# Nanobody edits against an Rrf2 family transcriptional regulator

Target, a bacterial Rrf2 family transcriptional regulator: MLRFSKKSDYGLIALKHIASQGEDNVVNAREISEKYNLPPDLLAKILQSLSKSGIIKSQFGSGGGYRMAKKPSEVTLKEIVQSIDGPVHLVGCSREDTDCSIEPQCTIKQMLLNVEQKLEAFFSTITLKDI

Starting nanobody, numbered sequentially rather than by an antibody scheme: QVQLQESGGGVVGPGGSLRLACAFSGRTDSIQSAAWFRQTPGEERDFVAAIEIYAGSTSYGDFVEGRFTITRDNAKNTVNLQMNFLKPEDTADYYCAAKAFDSGGEEKIYWGQGTQVTVSS

The predicted pose of the binder on its target:
């Protein structure tokens, strides 16, 4: 089965909500967690990842919360998913994998890397505004 | 879970400068934004400046009038307030604050103990 991770699903939900508030309005983590019934500890990690990646930003104060750091049309699905789950990998013996001795799998490694690049390119064509 | 320690307060003449520092410790990677507030005896804390830790966006209280600059140093886990052209009205206790997630995912505001700034007339 091919699907987004639970973290990525929740991140997309949170981002759509934040973006729907417009550029001048903020929304706090509790509001998002309560509205969409998201686990608070998981949402906190998601919001931290999105903030570190520059997709959202936090505002201090009594009217504080989160807002978009970029326009929704400038935020790609690739950026969102990479911020939360990291890069797409189809090859088990990637640059970080120590179990890359299987000859048949090594023979097709370049083809699978090419597919990875095409998937990433496709994700780069989809923006938060399109969702 | 986040601890804040201010430093750099002191006595300065009118028109002088001071640089305040706020050092973070503990769960510093959970910090989303930081701010400075000030308080005179018998009054509520006034907003001075804020900075978003990752985006770097800043905001200032109206009374700052371009005289103060908030910056961050992520390598040192500090947020600094450069205060120039100080006036007697700037005499106050200055508090650092941070908005961060606790271990349960709840957003909390953590405060330092304060540092005194005195601008002698």
């Amino acid at each position: 089965m091919l699907r987004f991770s639970k973290k990525s699903d929740y991140g997309l939900i949170a981002l759509k909500h934040i973006a729907s508030q417009g550029e001048d309005n903020v929304v706090n983590a509790r509001e998002i967690s309560e509205k969409y019934n998201l686990p608070p500890d998981l949402l906190a990690k998601i919001l931290q990842s999105l903030s570190k990646s520059g997709i959202i930003k936090s505002q201090f104060g009594s009217g504080g919360g989160y807002r978009m750091a970029k326009k929704p049309s400038e935020v790609t699905l690739k950026e969102i998913v990479q911020s939360i789950d990291g890069p797409v990998h189809l090859v088990g013996c990637s640059r970080e994998d120590t179990d890359c001795s299987i000859e048949p799998q090594c023979t097709i490694k370049q083809m699978l890397l090419n597919v990875e690049q095409k998937l990433e390119a496709f994700f780069s064509t989809i923006t938060l505004k399109d969702i | 879970q986040v601890q804040l320690q201010e430093s750099g307060g002191g006595v300065v003449g009118p028109g002088g400068s001071l640089r305040l520092a706020c050092a973070f410790s503990g769960r510093t990677d959970s910090i989303q934004s930081a701010a400075w507030f000030r308080q005179t005896p018998g009054e509520e804390r006034d907003f001075v400046a804020a900075i978003e830790i990752y985006a770097g966006s800043t905001s200032y209280g109206d009374f700052v009038e371009g005289r103060f600059t908030i910056t961050r140093d992520n390598a040192k886990n500090t947020v600094n307030l450069q205060m120039n052209f100080l006036k007697p009205e700037d005499t106050a206790d200055y508090y650092c604050a941070a908005k961060a997630f606790d271990s349960g995912g709840e957003e909390k505001i953590y405060w330092g103990q304060g540092t005194q700034v005195t601008v002698s007339s």

All structures and binding effects were predicted by computation, not measured.

## 1. Phe101Asp

Following Phe101Asp in CDR3, the complex showed impaired binding in the prediction, relative to the starting design. The phenylalanine had rested against target Ala29, Ala44, Gln48 and Tyr66, whereas the aspartate variant could not be placed reliably on the target. With its alanines and tyrosine ring, this patch probably suited a large nonpolar side chain better than a short carboxylate, which is costly to remove from water. The starting design remained the parent sequence.

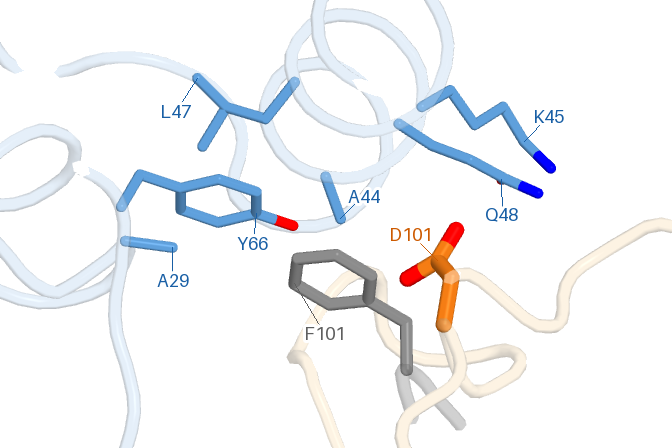
Phe101Asp beside target Ala29, Ala44, Gln48 and Tyr66, with the old side chain in gray, the new one in orange and target residues in blue. In every panel, a dashed line is a polar contact in that particular model; a bond that most other predictions lack is treated as absent in the text.

## 2. Gly105Lys

The Gly105Lys variant was expected to bind less tightly than the parent sequence. Gly105, in CDR3, had only grazed the helical target residues Pro40, Asp41 and Ala44. Although lysine could in principle pair with that aspartate, no dependable bound arrangement emerged. The loop may have needed glycine's small size or backbone freedom, but such light contacts left the cause unclear. The edit was dropped.

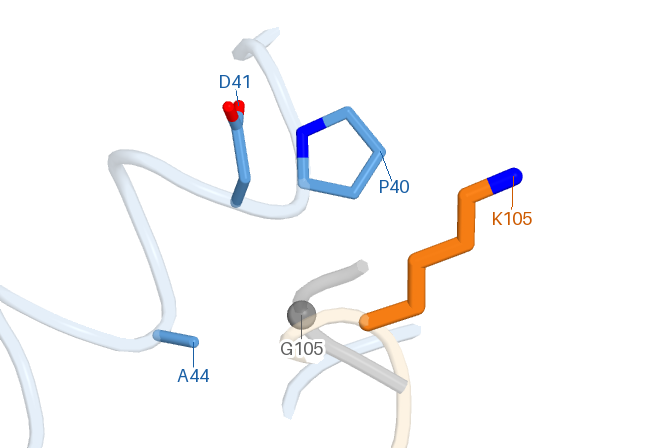
Gly105Lys next to target Pro40, Asp41 and Ala44.

## 3. Tyr54Glu

Modelling indicated that Tyr54Glu, in CDR2, weakened the interface. The tyrosine had lain against Ser51 and Lys52 on a target helix, and the variant's position on the target was uncertain. A negative charge near the lysine brought no net benefit, suggesting that this site favored the broad packing surface of a ring over charge pairing. The parent sequence kept Tyr54.

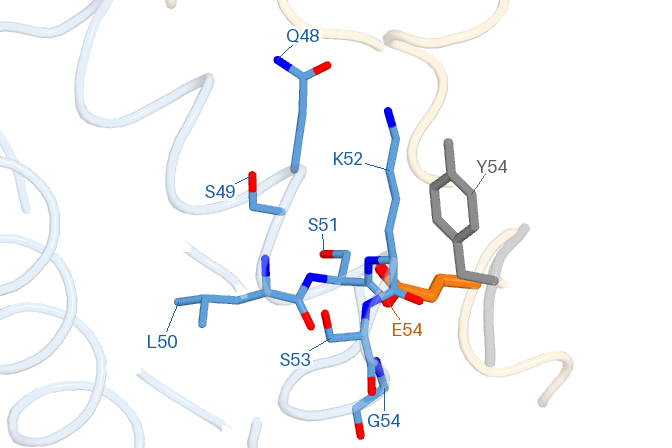
Tyr54Glu, overlaid on the pose of the parent sequence, near target Gln48, Ser51 and Lys52.

## 4. Lys99Arg

The edit was Lys99Arg, in CDR3, and its predicted effect was a tighter hold on the target. Lysine had touched target Phe60 and hydrogen-bonded to the backbone of target Gln59. Arginine gave up that bond in this model but lay against both Phe60 and Gly64 of the target loop.

Elsewhere, binder Gln32 gained a backbone hydrogen bond to target Ser58, while binder Glu107 and Ile109 settled against target Tyr66 and Phe60, respectively. The flat guanidinium group may have fitted the glycine-rich loop better and helped seat these other residues. Lys99Arg was carried forward.

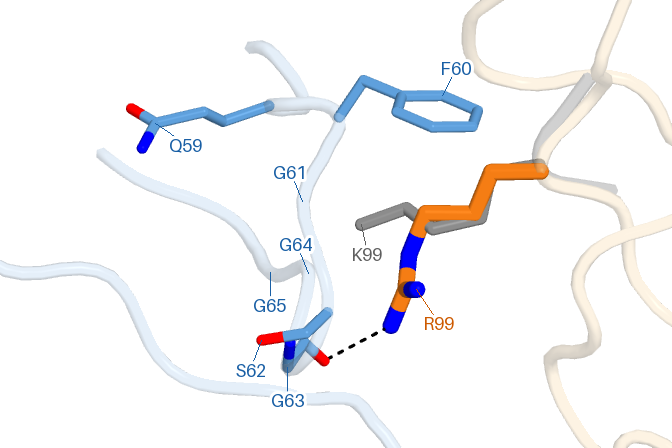
Lys99Arg alongside the target segment from Gln59 to Gly65, including Phe60 and Gly64.

## 5. Tyr54Val

After Tyr54Val, computed binding was severely impaired relative to the parent sequence. The CDR2 tyrosine had covered target Ser51 and Lys52, and with valine the nanobody found no convincing placement. Valine is nonpolar but short and branched close to the backbone, so it probably could not reproduce the ring's reach or flat face. The edit was discarded.

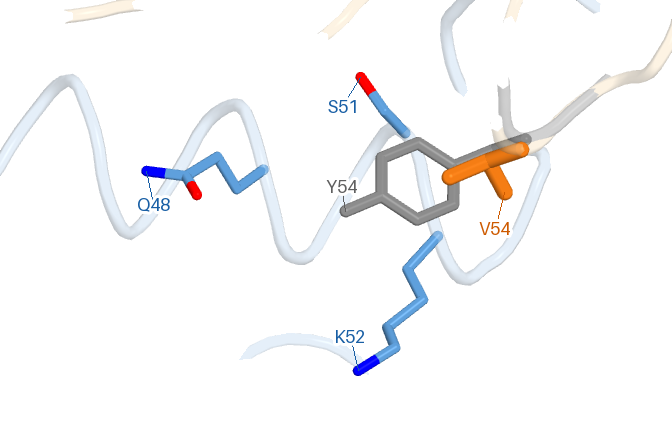
Tyr54Val, superimposed on the pose of the parent sequence, with target Gln48, Ser51 and Lys52.

## 6. Ser30Gln/Gln32Tyr

The Ser30Gln/Gln32Tyr variant was predicted to bind far less tightly than the parent sequence. In CDR1, Ser30 had only brushed target Gln48, while Gln32 had made a backbone hydrogen bond to target Ser58 and a hydrogen bond to target Tyr66. The variant's contacts could not be assigned with confidence. Enlarging both side chains may have crowded the loop, but this round could not separate their effects. The pair was not adopted.

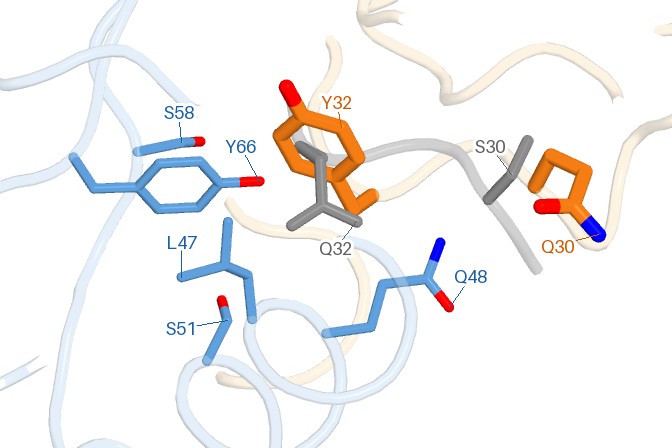
Ser30Gln/Gln32Tyr near target Leu47, Gln48, Ser51, Ser58 and Tyr66.

## 7. Glu52Asp

According to the model, Glu52Asp in CDR2 strengthened the interface. Glutamate had leaned on target Lys57 and Ser58 and formed a salt bridge with target Arg67. Aspartate lost the salt bridge, stayed against Lys57 and hydrogen-bonded to both the backbone and the side chain of Ser58. Shortening the side chain by a methylene group apparently aligned the carboxylate with this target strand, a gain that seemed to outweigh the lost ion pair. Asp52 joined Arg99 in the parent sequence.

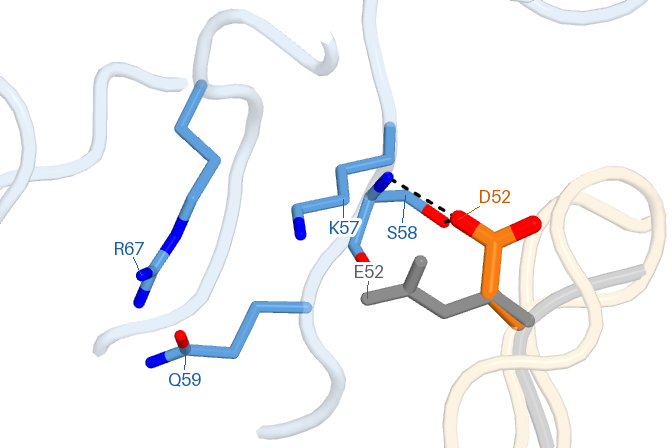
Glu52Asp with target Lys57, Ser58, Gln59 and Arg67.

## 8. Tyr54Leu/Arg99Leu

This round combined Tyr54Leu/Arg99Leu, and the modelled hold on the target was much looser. In the parent sequence, Tyr54 had contacted target Ser51 and Lys52, while Arg99 had touched target Phe60 and, in that model, hydrogen-bonded to the backbone of target Gln59. The variant gave no trustworthy complex. Leucine offers neither a flat face nor side-chain hydrogen bonds, so either edit could have caused the loss. Neither was kept.

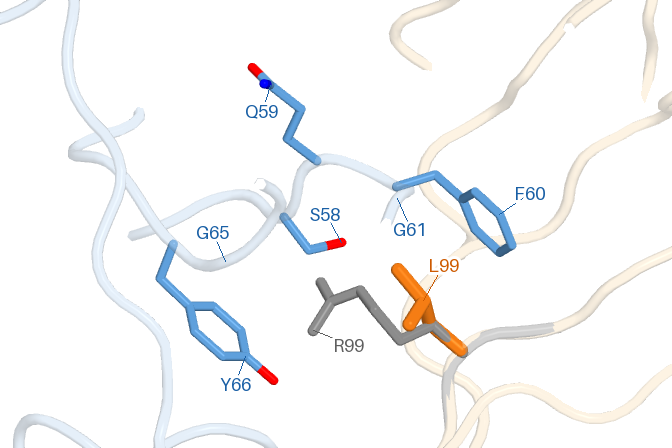
Arg99Leu, laid over the pose of the parent sequence, near target Ser58, Gln59, Phe60 and Tyr66.

## 9. Ser33Pro

Following Ser33Pro in CDR1, the complex showed weaker predicted binding. Serine had touched target Phe60, and proline extended that contact to target Ser58 and Gln59. However, binder Gln32 lost its hydrogen bonds to target Ser58 and Tyr66, now merely resting against the serine, and binder Phe101 lost contact with target Leu47. Proline's rigid ring probably distorted the neighboring backbone at a cost that the added packing did not repay. Ser33 was retained.

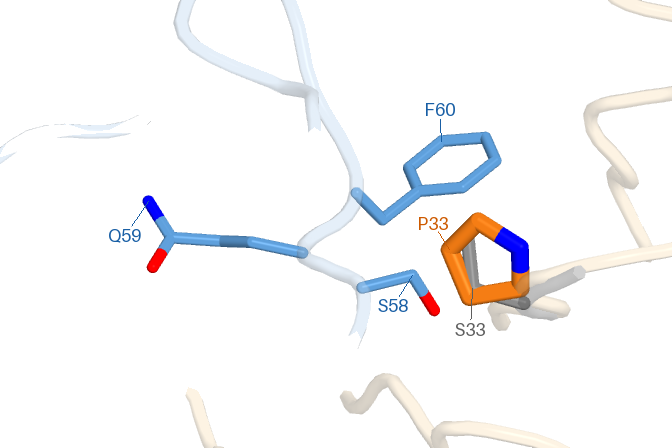
Ser33Pro beside target Ser58, Gln59 and Phe60.

## 10. Ser33Ala

The Ser33Ala variant was expected to bind about as well as the parent sequence. Alanine sat against target Phe60 as serine had done. The hydroxyl therefore appeared dispensable, consistent with proline's penalty having come from its ring. With no clear gain, the parent sequence stayed unchanged.

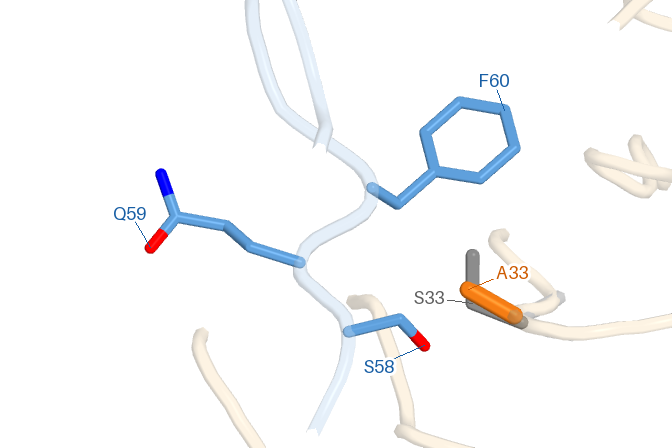
Ser33Ala with target Ser58, Gln59 and Phe60.

## 11. Gln32Tyr/Ala55Val

The model indicated that Gln32Tyr/Ala55Val strengthened the interface. In CDR1, Tyr32 preserved the backbone hydrogen bond to target Ser58 and exchanged glutamine's hydrogen bond to target Tyr66 for packing against both residues. In CDR2, Val55 met target Lys57 as alanine had. Binder Asp29 gained a backbone hydrogen bond to target Gln48. Meanwhile, binder Ser33 and Phe101 lost contact with target Phe60 and Leu47, respectively, and binder Glu107 lost its hydrogen bond to target Tyr66.

Larger nonpolar surfaces may have outweighed these losses, although neither edit was tested alone. The result also suggested that the setback in round 6 arose from Ser30Gln or the different surrounding sequence. Both edits were carried forward.

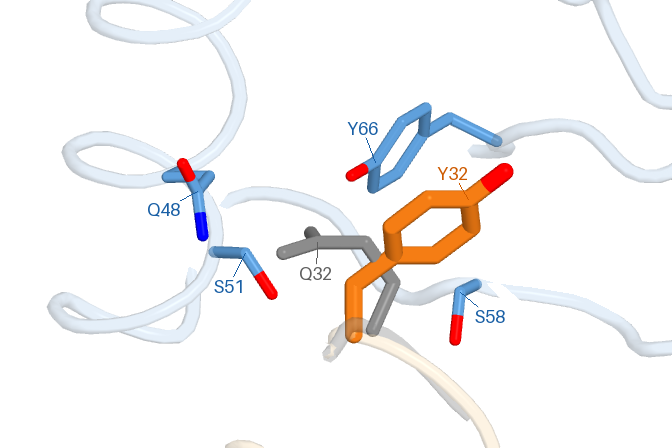
Gln32Tyr among target Gln48, Ser51, Ser58 and Tyr66.

## 12. Arg99Gln

The edit was Arg99Gln, and the computed effect was a far looser hold on the target. The CDR3 arginine had stretched along target Phe60, Gly63 and Gly64, whereas the glutamine variant had no well-defined binding position. Glutamine can form hydrogen bonds but is shorter and uncharged. Together with round 4, this suggested that the target loop favored arginine's combination of length and a planar, positively charged tip. Arg99 stayed.

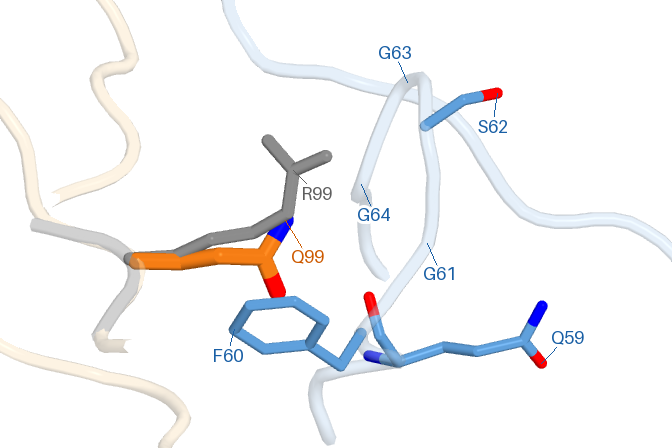
Arg99Gln, overlaid on the pose of the parent sequence, beside target Phe60, Gly63 and Gly64.

## 13. Tyr54Ile

With Tyr54Ile, the complex showed greatly impaired binding in the prediction. Isoleucine still contacted target Ser51 and Lys52, as tyrosine had. Binder Ser33 regained contact with target Phe60, while binder Asp52 no longer rested against target Lys57. These modest shifts did not explain so large a loss. The result nevertheless agreed with the other replacements at binder position 54, suggesting that aliphatic bulk was no substitute for tyrosine. The edit was rejected.

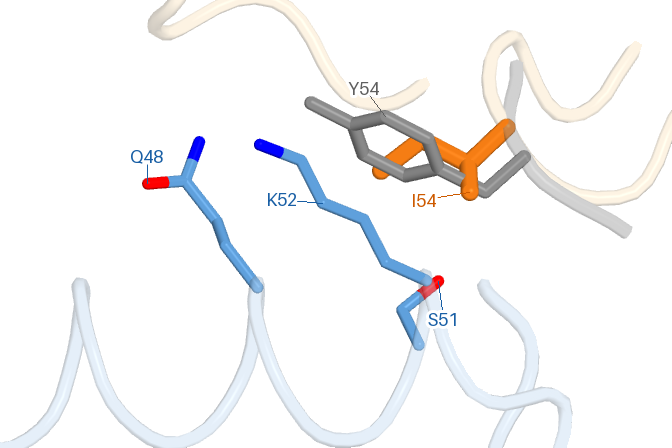
Tyr54Ile next to target Gln48, Ser51 and Lys52.

## 14. Asp52Glu

The Asp52Glu variant was predicted to bind much less tightly than the parent sequence. The CDR2 aspartate had touched target Lys57 and hydrogen-bonded to the backbone and side chain of target Ser58. Restoring the original glutamate left the complex poorly defined. Because the charge was unchanged, this supported the inference from round 7 that side-chain length governed the fit. Asp52 was kept.

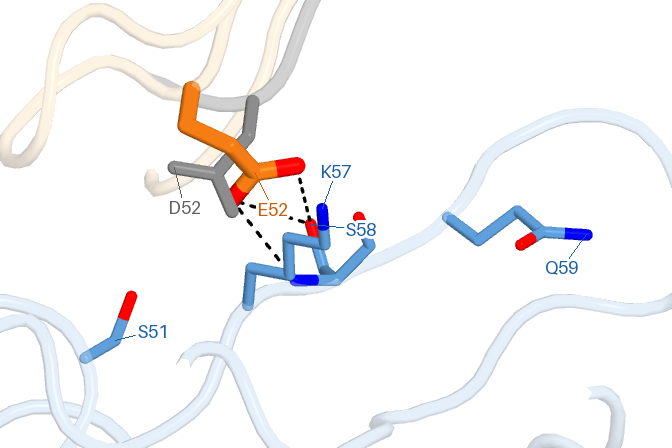
Asp52Glu near target Ser51, Lys57, Ser58 and Gln59.

## 15. Tyr32Glu

In the model, Tyr32Glu weakened the interface. Like the CDR1 tyrosine, glutamate made the backbone hydrogen bond to target Ser58 and lay against target Tyr66, but it no longer packed against the serine. It added hydrogen bonds to target Ser51 and Tyr66, and binder Ile109 gained contact with target Phe60. The new bonds may not have covered the cost of removing the ring and partly shielding a charge from water. The parent sequence retained Tyr32.

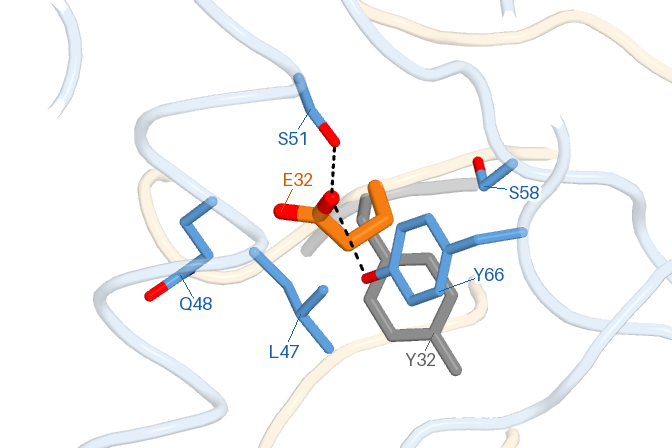
Tyr32Glu among target Leu47, Gln48, Ser51, Ser58 and Tyr66.

## 16. Ala97Trp/Glu106Gln

The edits were Ala97Trp/Glu106Gln, both in CDR3, and the predicted hold on the target was much looser. Binder Ala97 had sat against target Phe60, while binder Glu106 had made no consistent contact with the target. The variant could not be positioned with confidence. Tryptophan plausibly filled the space occupied by the target's phenylalanine, although an effect of removing the glutamate's charge could not be excluded. Neither edit was retained.

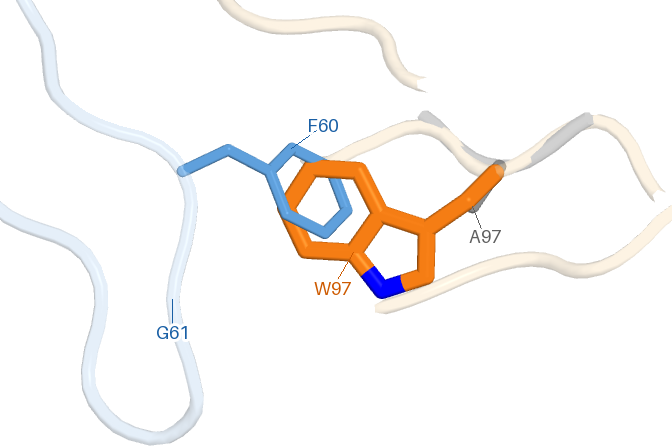
Ala97Trp, superimposed on the pose of the parent sequence, with target Phe60 and Gly61.

## Final design and target preferences

The best design carried Gln32Tyr/Glu52Asp/Ala55Val/Lys99Arg. It was predicted to bind far better than the starting nanobody, and its interface was modelled with moderate confidence.

Final sequence: QVQLQESGGGVVGPGGSLRLACAFSGRTDSIYSAAWFRQTPGEERDFVAAIDIYVGSTSYGDFVEGRFTITRDNAKNTVNLQMNFLKPEDTADYYCAARAFDSGGEEKIYWGQGTQVTVSS

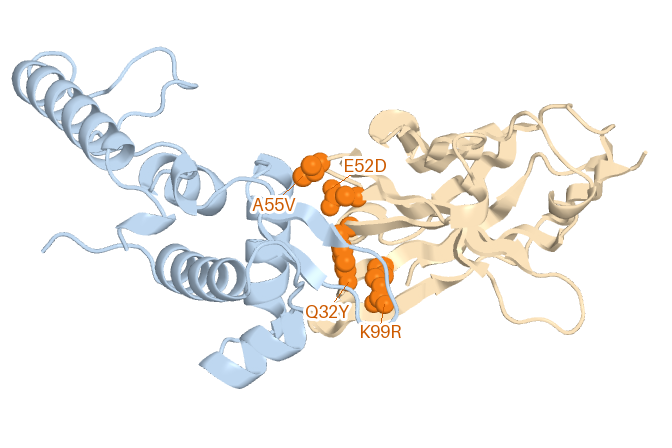
The whole final complex, with the target in pale blue, the binder in pale orange and the side chains that differ from the start as orange spheres.

The predictions favored a binder that surrounded target Phe60 while leaving room for its ring. Binder Ala35, Ala50 and Ala97 supplied small side chains there, framework Phe37 supplied an aromatic partner, and binder Arg99 extended along the adjoining target glycines. At the target strand bearing Lys57 and Ser58, the preferred arrangement was a short carboxylate at binder position 52 and a backbone hydrogen bond from position 32. Binder Tyr32 and Val55 were favored as a pair, and position 33 accepted serine or alanine. Against the target helices, the models favored aromatic rings: binder Tyr54 over target Ser51 and Lys52, and binder Phe101 in the patch formed by target Ala29, Ala44, Gln48 and Tyr66.

The predictions argued against acidic replacements at binder positions 32, 54 and 101, aliphatic residues at 54, a longer acid at 52, glutamine at 99, proline at 33 and lysine at 105. Glutamine at 30 or 106, tryptophan at 97 and leucine at 99 were also suspect, though each was tested only alongside another edit. Overall, the models favored side chains whose length and shape matched the local surface over those that merely added contacts or offered a complementary charge.